Student: The target is an HMA (heavy-metal-associated) domain-containing protein from Hyphomicrobiales, possibly just one domain of it.

Target sequence: MSNLTDLSLVLKGFQMETVEMNVVGMDCASCVAKVDKGLRALPGVLDVNVSLNSTIAIVQIDPEIIGADILHETVVDLGYKVSN

Starting nanobody: QVQLVESGGGLVQAGGSLRLSCAASGNIGRIIRTGWYRQTPGSQRELVATIWYGRDGYAGNTNYVDSVKGRFTISGDNAKNTVYLQMSSLKPEDTAVYYCNLKDYDVARSSFYDYWGQGTQVTVSS

Co-folded model of the target and the binder:
């Protein structure tokens, strides 16, 4: 039988979480770049993918450093809205 | 650990100008955002203007609430840890207590902290 390593324990060891946000008000490439740059600047953000077509931002974070509430606040303070 | 002191508020006639200052002191880590918010009695604080800082520490994006665009300008002086709000073409609707805010990242604690000043009254008479 293989290794006793539980996949869920391995994933917790990476301290990775994915946050998805619908960012309302992005209608141009520069809007996407503004959101991408703003989110990437935050401590604890590992990666950012922002889509103009779907208006979705997908953010990988270290949940020990940063949570979804700060990501939401950042997007709002950049001049956009986040919807459910 | 961070103290914010606002100054520059007061009474001004409609159409006039004021410049608010906010000086930060104490153990400042990595500044994420600075800004100005305002509040009237019975309402929640409203964002007025913010500056967002990049990983390199220089000011990046600014943002304004629609009602002040073209009239107010936020700026910063990183050497003095000071943020300013230049207010022009003031209206009675701008009457409020103005609060300075600083969001800081404390590297030693791996934590974000929000700091607020005590506020400065701006009163715009018609």
């Amino acid at each position: 039988m293989s290794n006793l390593t539980d996949l869920s324990l391995v994933l917790k060891g990476f301290q990775m979480e994915t946050v998805e946000m619908n960012v309302v008000g992005m209608d141009c490439a520069s809007c996407v770049a503004k959101v991408d740059k703003g989110l990437r600047a935050l401590p604890g953000v590992l990666d950012v993918n922002v889509s103009l077509n779907s208006t979705i931002a997908i953010v990988q974070i270290d949940p020990e450093i940063i949570g979804a509430d700060i990501l939401h606040e950042t997007v709002v303070d950049l001049g956009y809205k986040v919807s459910n | 650990q961070v103290q914010l002191v606002e100054s520059g508020g007061g009474l001004v006639q409609a159409g006039g100008s004021l410049r608010l200052s906010c000086a930060a002191s104490g153990n400042i880590g990595r500044i994420i955002r600075t800004g100005w918010y305002r509040q009237t009695p019975g309402s929640q604080r409203e964002l007025v203007a913010t500056i967002w800082y990049g990983r390199d520490g220089y000011a990046g994006n600014t943002n304004y609430v629609d009602s002040v665009k073209g009239r107010f300008t936020i700026s910063g002086d990183n050497a003095k840890n000071t943020v300013y709000l230049q207010m022009s073409s003031l209206k009675p609707e701008d009457t409020a207590v103005y609060y300075c805010n600083l969001k800081d990242y404390d590297v030693a604690r791996s934590s974000f902290y929000d700091y607020w000043g005590q506020g400065t009254q701006v009163t715009v008479s018609s």

What is the site like?

Tutor: It spans two helical stretches of the target, around Lys37 and Asp77, and loops around Pro43 and Ile65. Numbering runs sequentially along each chain, without an antibody scheme. All structures and outcomes here are model predictions, so experiments might disagree. The starting nanobody, our first baseline, has no reliable pose.

Student: How does binding shift, if at all, with arginine 33 to glycine in the binder's CDR1?

Tutor: It shifts downward in the prediction. Neither version docks convincingly, so contacts cannot explain why.

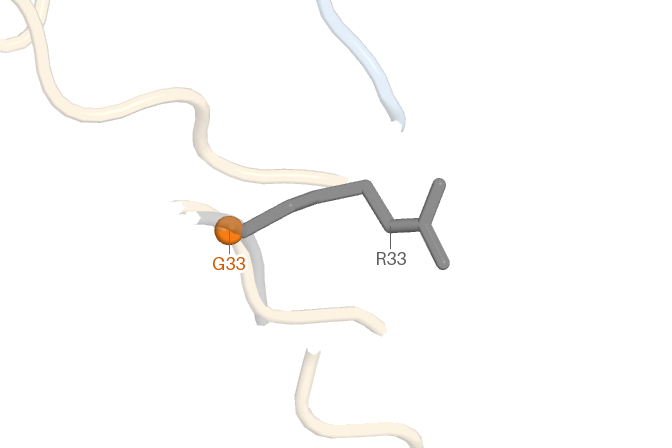
Arginine 33 to glycine, overlaid, with old side chains gray, new ones orange and target residues blue, though none is near enough here. The close-ups each come from a single predicted structure, whose polar contacts are dashed; some don't hold up in repeat predictions, and the text doesn't count them.

Student: Say we engineer isoleucine 32 to aspartate in CDR1 and tyrosine 105 to valine in CDR3. Gain, loss, or no real change?

Tutor: A predicted loss. This candidate also lacks a dependable pose, and neither replacement can be singled out.

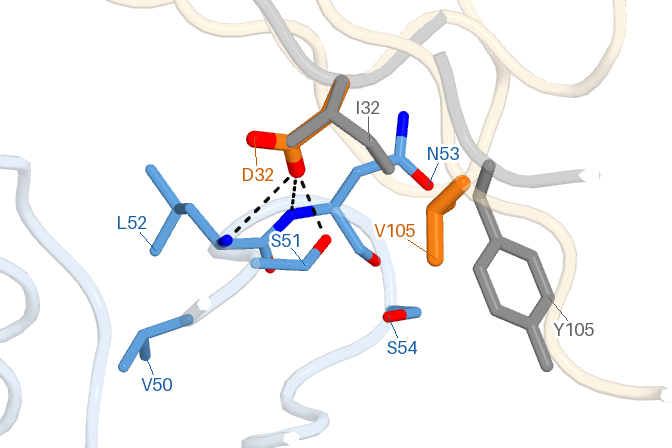
Isoleucine 32 to aspartate and tyrosine 105 to valine, overlaid near target residues Val50 through Ser54.

Student: Consider arginine 55 to isoleucine in CDR2 with serine 110 to arginine in CDR3. Do they raise, lower, or preserve binding?

Tutor: They raise predicted binding greatly, and a defined pose appears. The binder's Ile55 rests on the target's Ala41, a nonpolar pairing. Its Arg110 forms a salt bridge with the target's Asp62 and lies against Ile65, as suits a long chain with a positive tip. Either replacement could be responsible, and both enter the baseline.

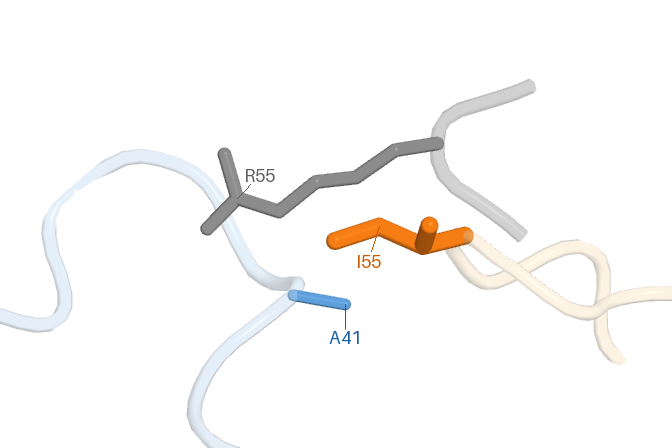
Arginine 55 to isoleucine, overlaid beside the target's Ala41.

Student: Does glycine 54 to tyrosine in CDR2 hurt binding?

Tutor: Yes, badly, in the model. Glycine has no lasting contact, while tyrosine leans on the target's Lys37. The binder's Asn63 loses its hydrogen bond to the target's Val76 backbone, and both it and Thr50 now bond to the target's Asp77 backbone. That rearrangement may cost more than the ring adds.

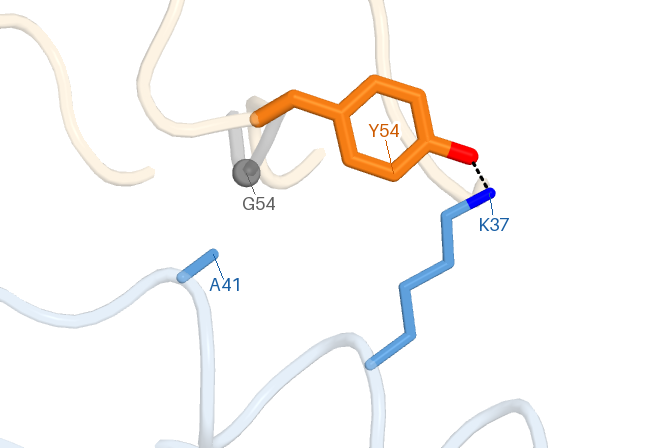
Glycine 54 to tyrosine, with the target's Lys37 and Ala41.

Student: How does binding shift with arginine 110 to histidine and phenylalanine 112 to arginine, both in CDR3?

Tutor: Sharply downward, by prediction, and the pose becomes uncertain. Histidine is shorter and mostly neutral, a poor substitute in the salt bridge to the target's Asp62. Phe112 sits on the target's Pro43, Ile65, Ile66 and Ile70, a hydrophobic patch unlikely to welcome a charge. Either could be to blame.

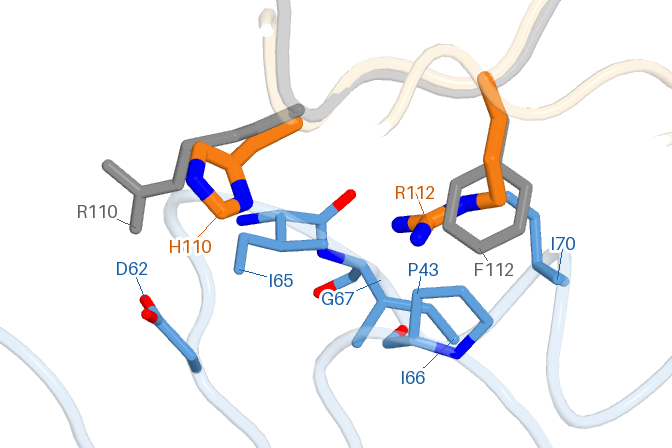
Arginine 110 to histidine and phenylalanine 112 to arginine, overlaid near the target's Pro43, Asp62, Ile65 and Ile70.

Student: Say we combine glycine 54 to tyrosine with phenylalanine 112 to tyrosine. Gain, loss, or no change?

Tutor: A computed gain, making this the baseline. Tyr54 again meets the target's Lys37. Tyr112 keeps the ring on the hydrophobic patch and adds a hydrogen bond to the target's Pro43 backbone. Since Tyr54 alone fares poorly, the new hydroxyl at 112 probably makes the difference, though Tyr112 is not tried without Tyr54.

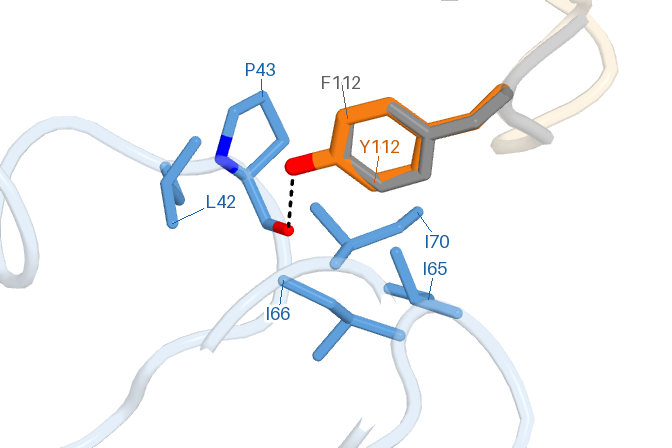
Phenylalanine 112 to tyrosine, among the target's Leu42, Pro43, Ile65, Ile66 and Ile70.

Student: Consider glycine 29 to histidine in CDR1 with tyrosine 105 to phenylalanine. Is binding raised, lowered, or preserved?

Tutor: Lowered a great deal, the model says. Neither residue at 29 holds on to the target, and either ring at 105 touches its Pro43 and Ile65. Elsewhere, the binder's Thr50 and Asn61 lose hydrogen bonds to the target's Asp77, and Asn61 another to Lys34. New contacts form but apparently do not compensate.

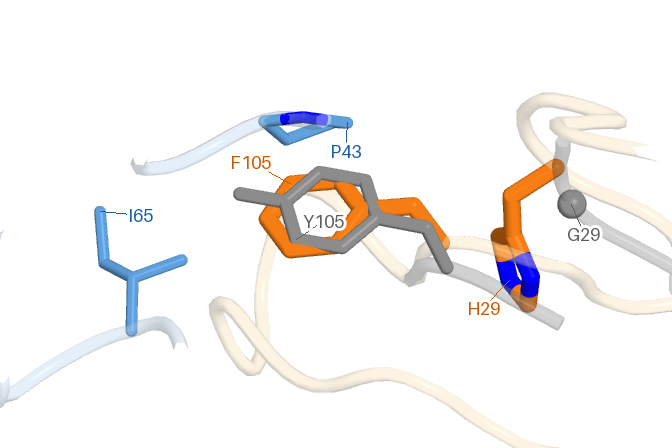
Glycine 29 to histidine and tyrosine 105 to phenylalanine, with the target's Pro43 and Ile65.

Student: Does tyrosine 105 to phenylalanine hurt by itself?

Tutor: Yes, it hurts predicted binding, though less than the pair. The ring keeps its partners, yet the binder's Thr50 and Asn61 again lose their bonds to the target's Asp77. The hydroxyl may influence how the binder seats, although local contacts do not show how.

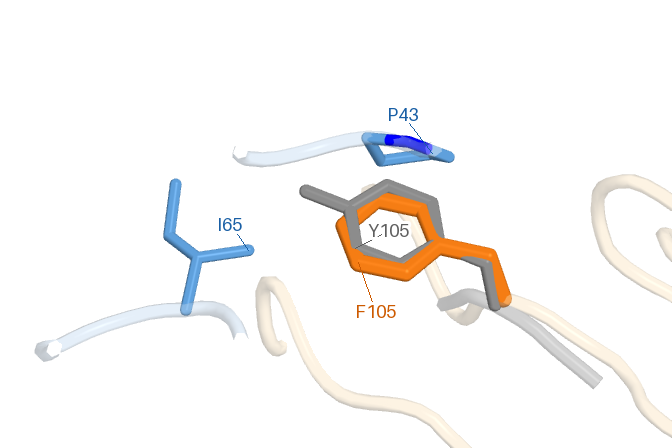
Tyrosine 105 to phenylalanine, against the target's Pro43 and Ile65.

Student: How does binding shift with arginine 33 to lysine?

Tutor: Downward, as modelled. Both residues form salt bridges with the target's Glu73 and Asp77. With lysine, however, the binder's Asn61 loses its bonds to the target's Lys34 and Asp77, and Thr50 switches to Asp77's backbone. Arginine's broad tip may organize this network in a way charge alone cannot.

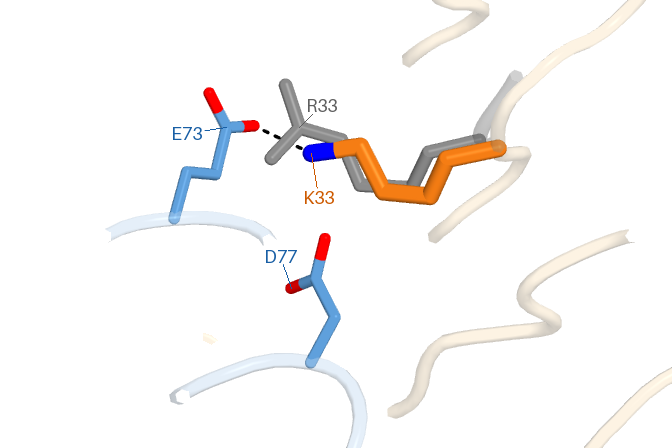
Arginine 33 to lysine, facing the target's Glu73 and Asp77.

Student: Say we make arginine 30 to methionine in CDR1, plus tyrosine 105 to phenylalanine. Gain, loss, or neither?

Tutor: A large predicted loss. Methionine still touches the target's Pro43 but cannot supply arginine's hydrogen bond to the Ala41 backbone. Phe105 keeps its contacts, while the binder's Thr50, Tyr54 and Asn61 each lose one. Phe105 alone costs less, suggesting Arg30 matters too.

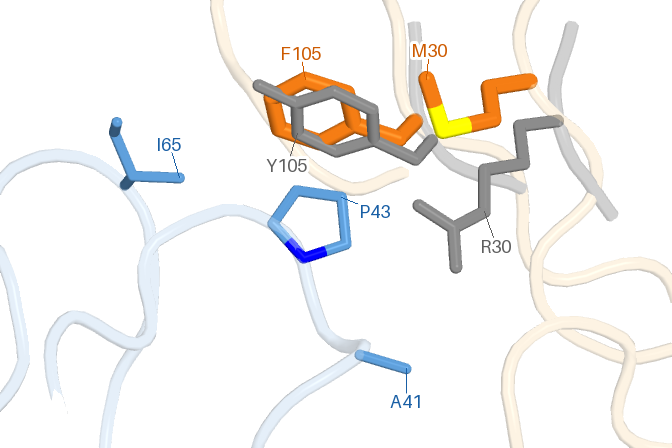
Arginine 30 to methionine and tyrosine 105 to phenylalanine, with the target's Ala41, Pro43 and Ile65.

Student: Consider arginine 33 to histidine with tyrosine 112 to tryptophan. Do they raise, lower, or preserve binding?

Tutor: They lower expected binding steeply, leaving no trustworthy pose. Histidine probably cannot sustain the salt bridges to the target's Glu73 and Asp77, while tryptophan is bulkier and lacks tyrosine's hydroxyl. Their effects cannot be separated.

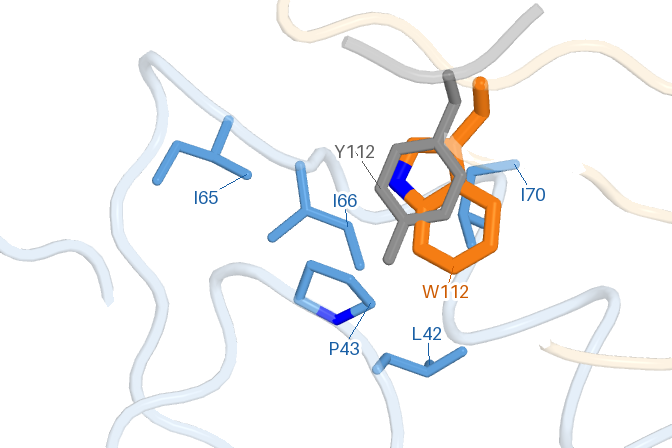
Tyrosine 112 to tryptophan, near the target's Pro43, Ile65, Ile66 and Ile70.

Student: Does tyrosine 112 to alanine hurt binding?

Tutor: Yes, severely, in the prediction, and the binder no longer docks reliably. A methyl group can neither cover the target's hydrophobic patch nor bond to its Pro43 backbone, so the tyrosine looks like an anchor.

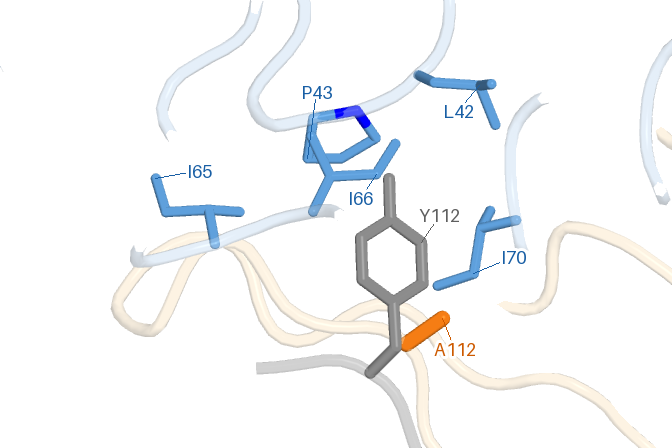
Tyrosine 112 to alanine, overlaid near the target's Pro43, Ile65, Ile66 and Ile70.

Student: How does binding shift with threonine 50 to glycine in CDR2 and arginine 110 to methionine?

Tutor: Far downward, the model predicts. Glycine gives up threonine's hydrogen bond to the target's Asp77. Methionine stays against the target's Ile65 but forfeits the Asp62 salt bridge. The binder's Trp52 and Asn61 also lose contacts. Both replacements remove polar links, and either may matter.

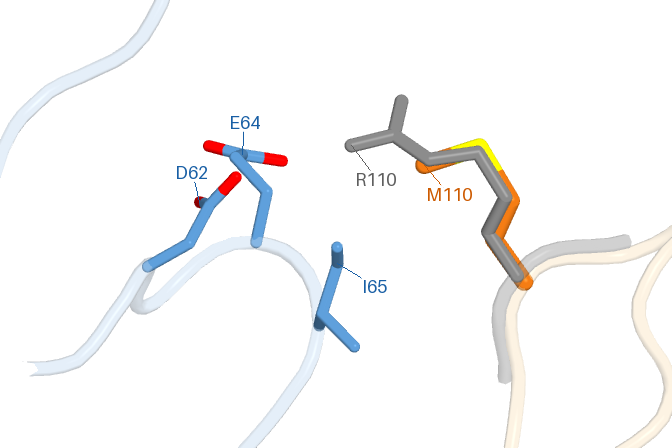
Arginine 110 to methionine, beside the target's Asp62, Glu64 and Ile65.

Student: Say we engineer tyrosine 112 to asparagine. Gain, loss, or no real change?

Tutor: A heavy computed loss, with no settled pose. Asparagine can form hydrogen bonds, but it is probably too short and polar to replace a ring among the target's isoleucines.

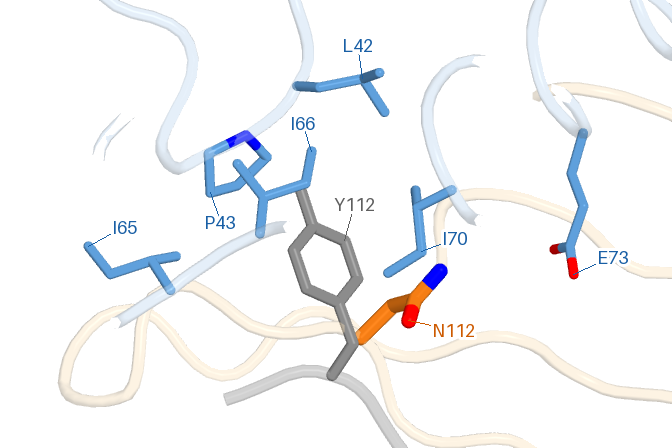
Tyrosine 112 to asparagine, overlaid near the target's Pro43, Ile65, Ile70 and Glu73.

Student: Consider tyrosine 54 to valine with tyrosine 105 to serine. Is binding raised, lowered, or preserved?

Tutor: Markedly lowered, by prediction, and the pose is in doubt. One ring leaves the target's Lys37, the other its Pro43 and Ile65. Smaller residues may leave gaps, though an earlier baseline docks with glycine at 54.

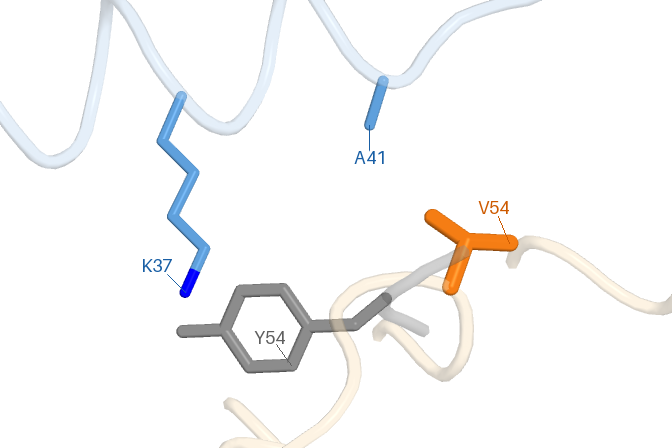
Tyrosine 54 to valine, overlaid near the target's Lys37 and Ala41.

Student: Do tyrosine 105 to valine and tyrosine 112 to glycine hurt binding?

Tutor: Yes, greatly, as modelled, and no clear pose remains. Both rings covering the target's Pro43 and Ile65 are gone. Judging from the alanine candidate, emptying position 112 could be enough.

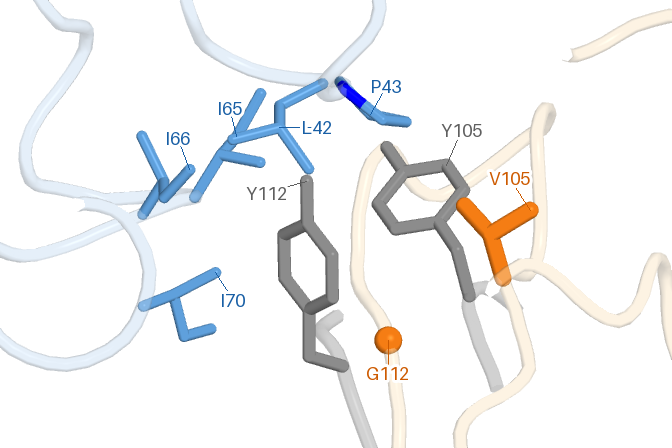
Tyrosine 105 to valine and tyrosine 112 to glycine, overlaid near the target's Pro43, Ile65 and Ile70.

Student: How does binding shift with tyrosine 54 to asparagine and tyrosine 112 to arginine?

Tutor: Steeply downward in the prediction, with docking again unreliable. The ring on the target's Lys37 disappears, and a charge replaces the ring on its hydrophobic patch. The pairing hides each one's share.

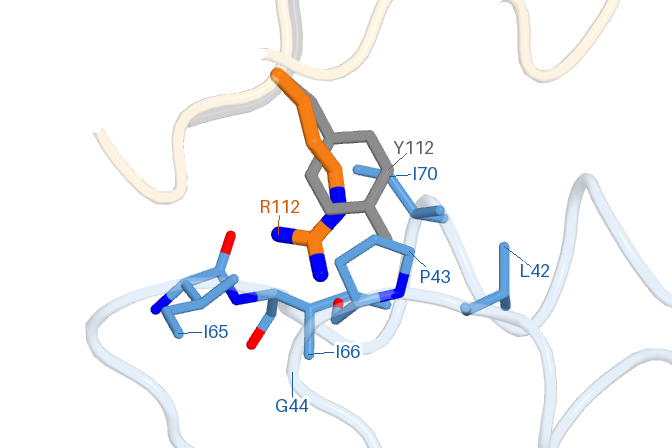
Tyrosine 112 to arginine, overlaid near the target's Pro43, Gly44, Ile65 and Ile70.

Student: Say we make valine 107 to alanine in CDR3. Gain, loss, or no change?

Tutor: A predicted gain, and Ala107 joins the baseline. Neither residue touches the target consistently, so contacts offer no explanation. Perhaps the smaller side chain helps the loop settle.

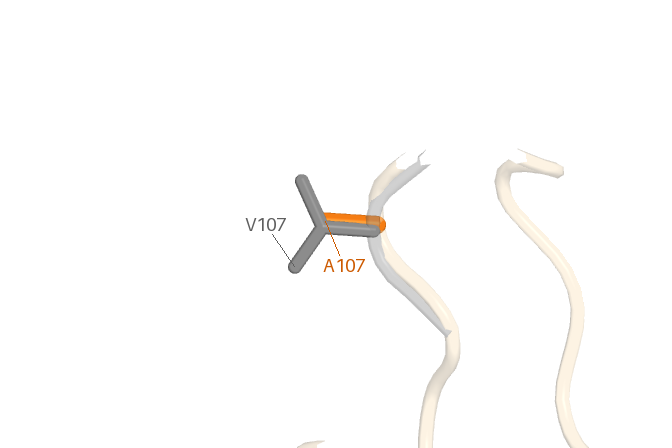
Valine 107 to alanine, with no target residue close enough to draw.

Student: Consider tyrosine 112 to arginine alone. Does it raise, lower, or preserve binding?

Tutor: It lowers computed binding drastically, and the pose becomes unreliable. Arginine displaces the ring and its bond to the target's Pro43, presumably because the hydrophobic patch offers its charge no partner.

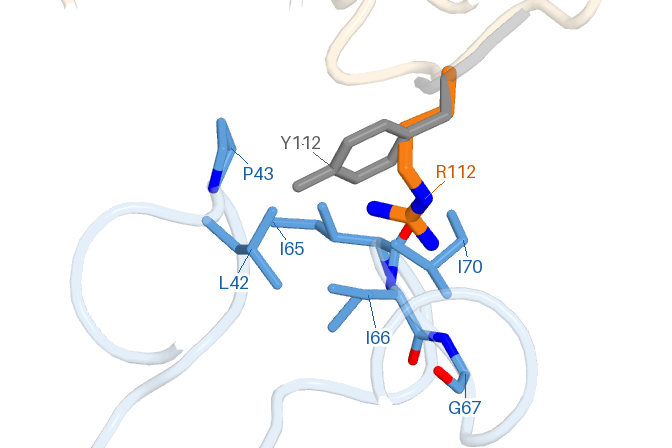
Tyrosine 112 to arginine, overlaid near the target's Pro43, Ile65, Ile66 and Ile70.

Student: Which candidate comes out best overall?

Tutor: The one carrying Tyr54, Ile55, Ala107, Arg110 and Tyr112. It has a confidently modelled interface and far better predicted binding than the start.

Final sequence: QVQLVESGGGLVQAGGSLRLSCAASGNIGRIIRTGWYRQTPGSQRELVATIWYYIDGYAGNTNYVDSVKGRFTISGDNAKNTVYLQMSSLKPEDTAVYYCNLKDYDAARRSYYDYWGQGTQVTVSS

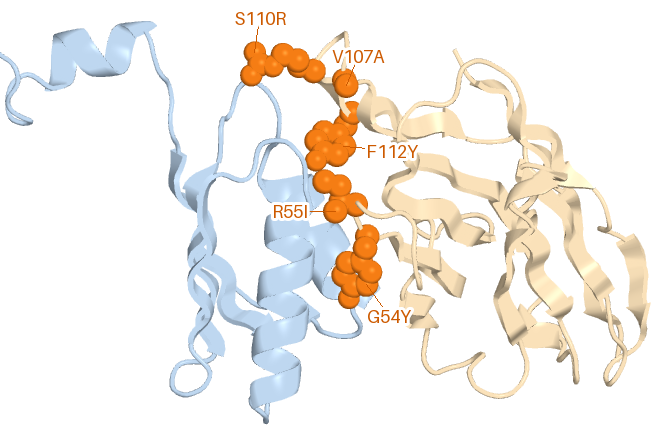
The final complex, target pale blue and binder pale orange, with side chains that differ from the start as orange spheres.

Student: What does this target want from a binder?

Tutor: The predictions favor aromatic cover for its hydrophobic patch, flanked by positive charges. The binder's Tyr112 is the clearest anchor, covering the target's Pro43, Ile65, Ile66 and Ile70 and bonding to the Pro43 backbone. Beside it, position 105 prefers tyrosine to phenylalanine.

Arginine is favored at binder position 33 for the target's Glu73 and Asp77, and probably at 110 for Asp62 and 30 for the Ala41 backbone. The binder's Lys103 also pairs with Glu73, and Trp52 lies across the helices, though neither is varied. Its polar Thr50, Asn61 and Asn63 bond around the target's Asp77, a network often disturbed in weaker candidates.

The predictions argue against small or charged residues at 112, against trading away those arginines, and against introducing Tyr54 without Tyr112.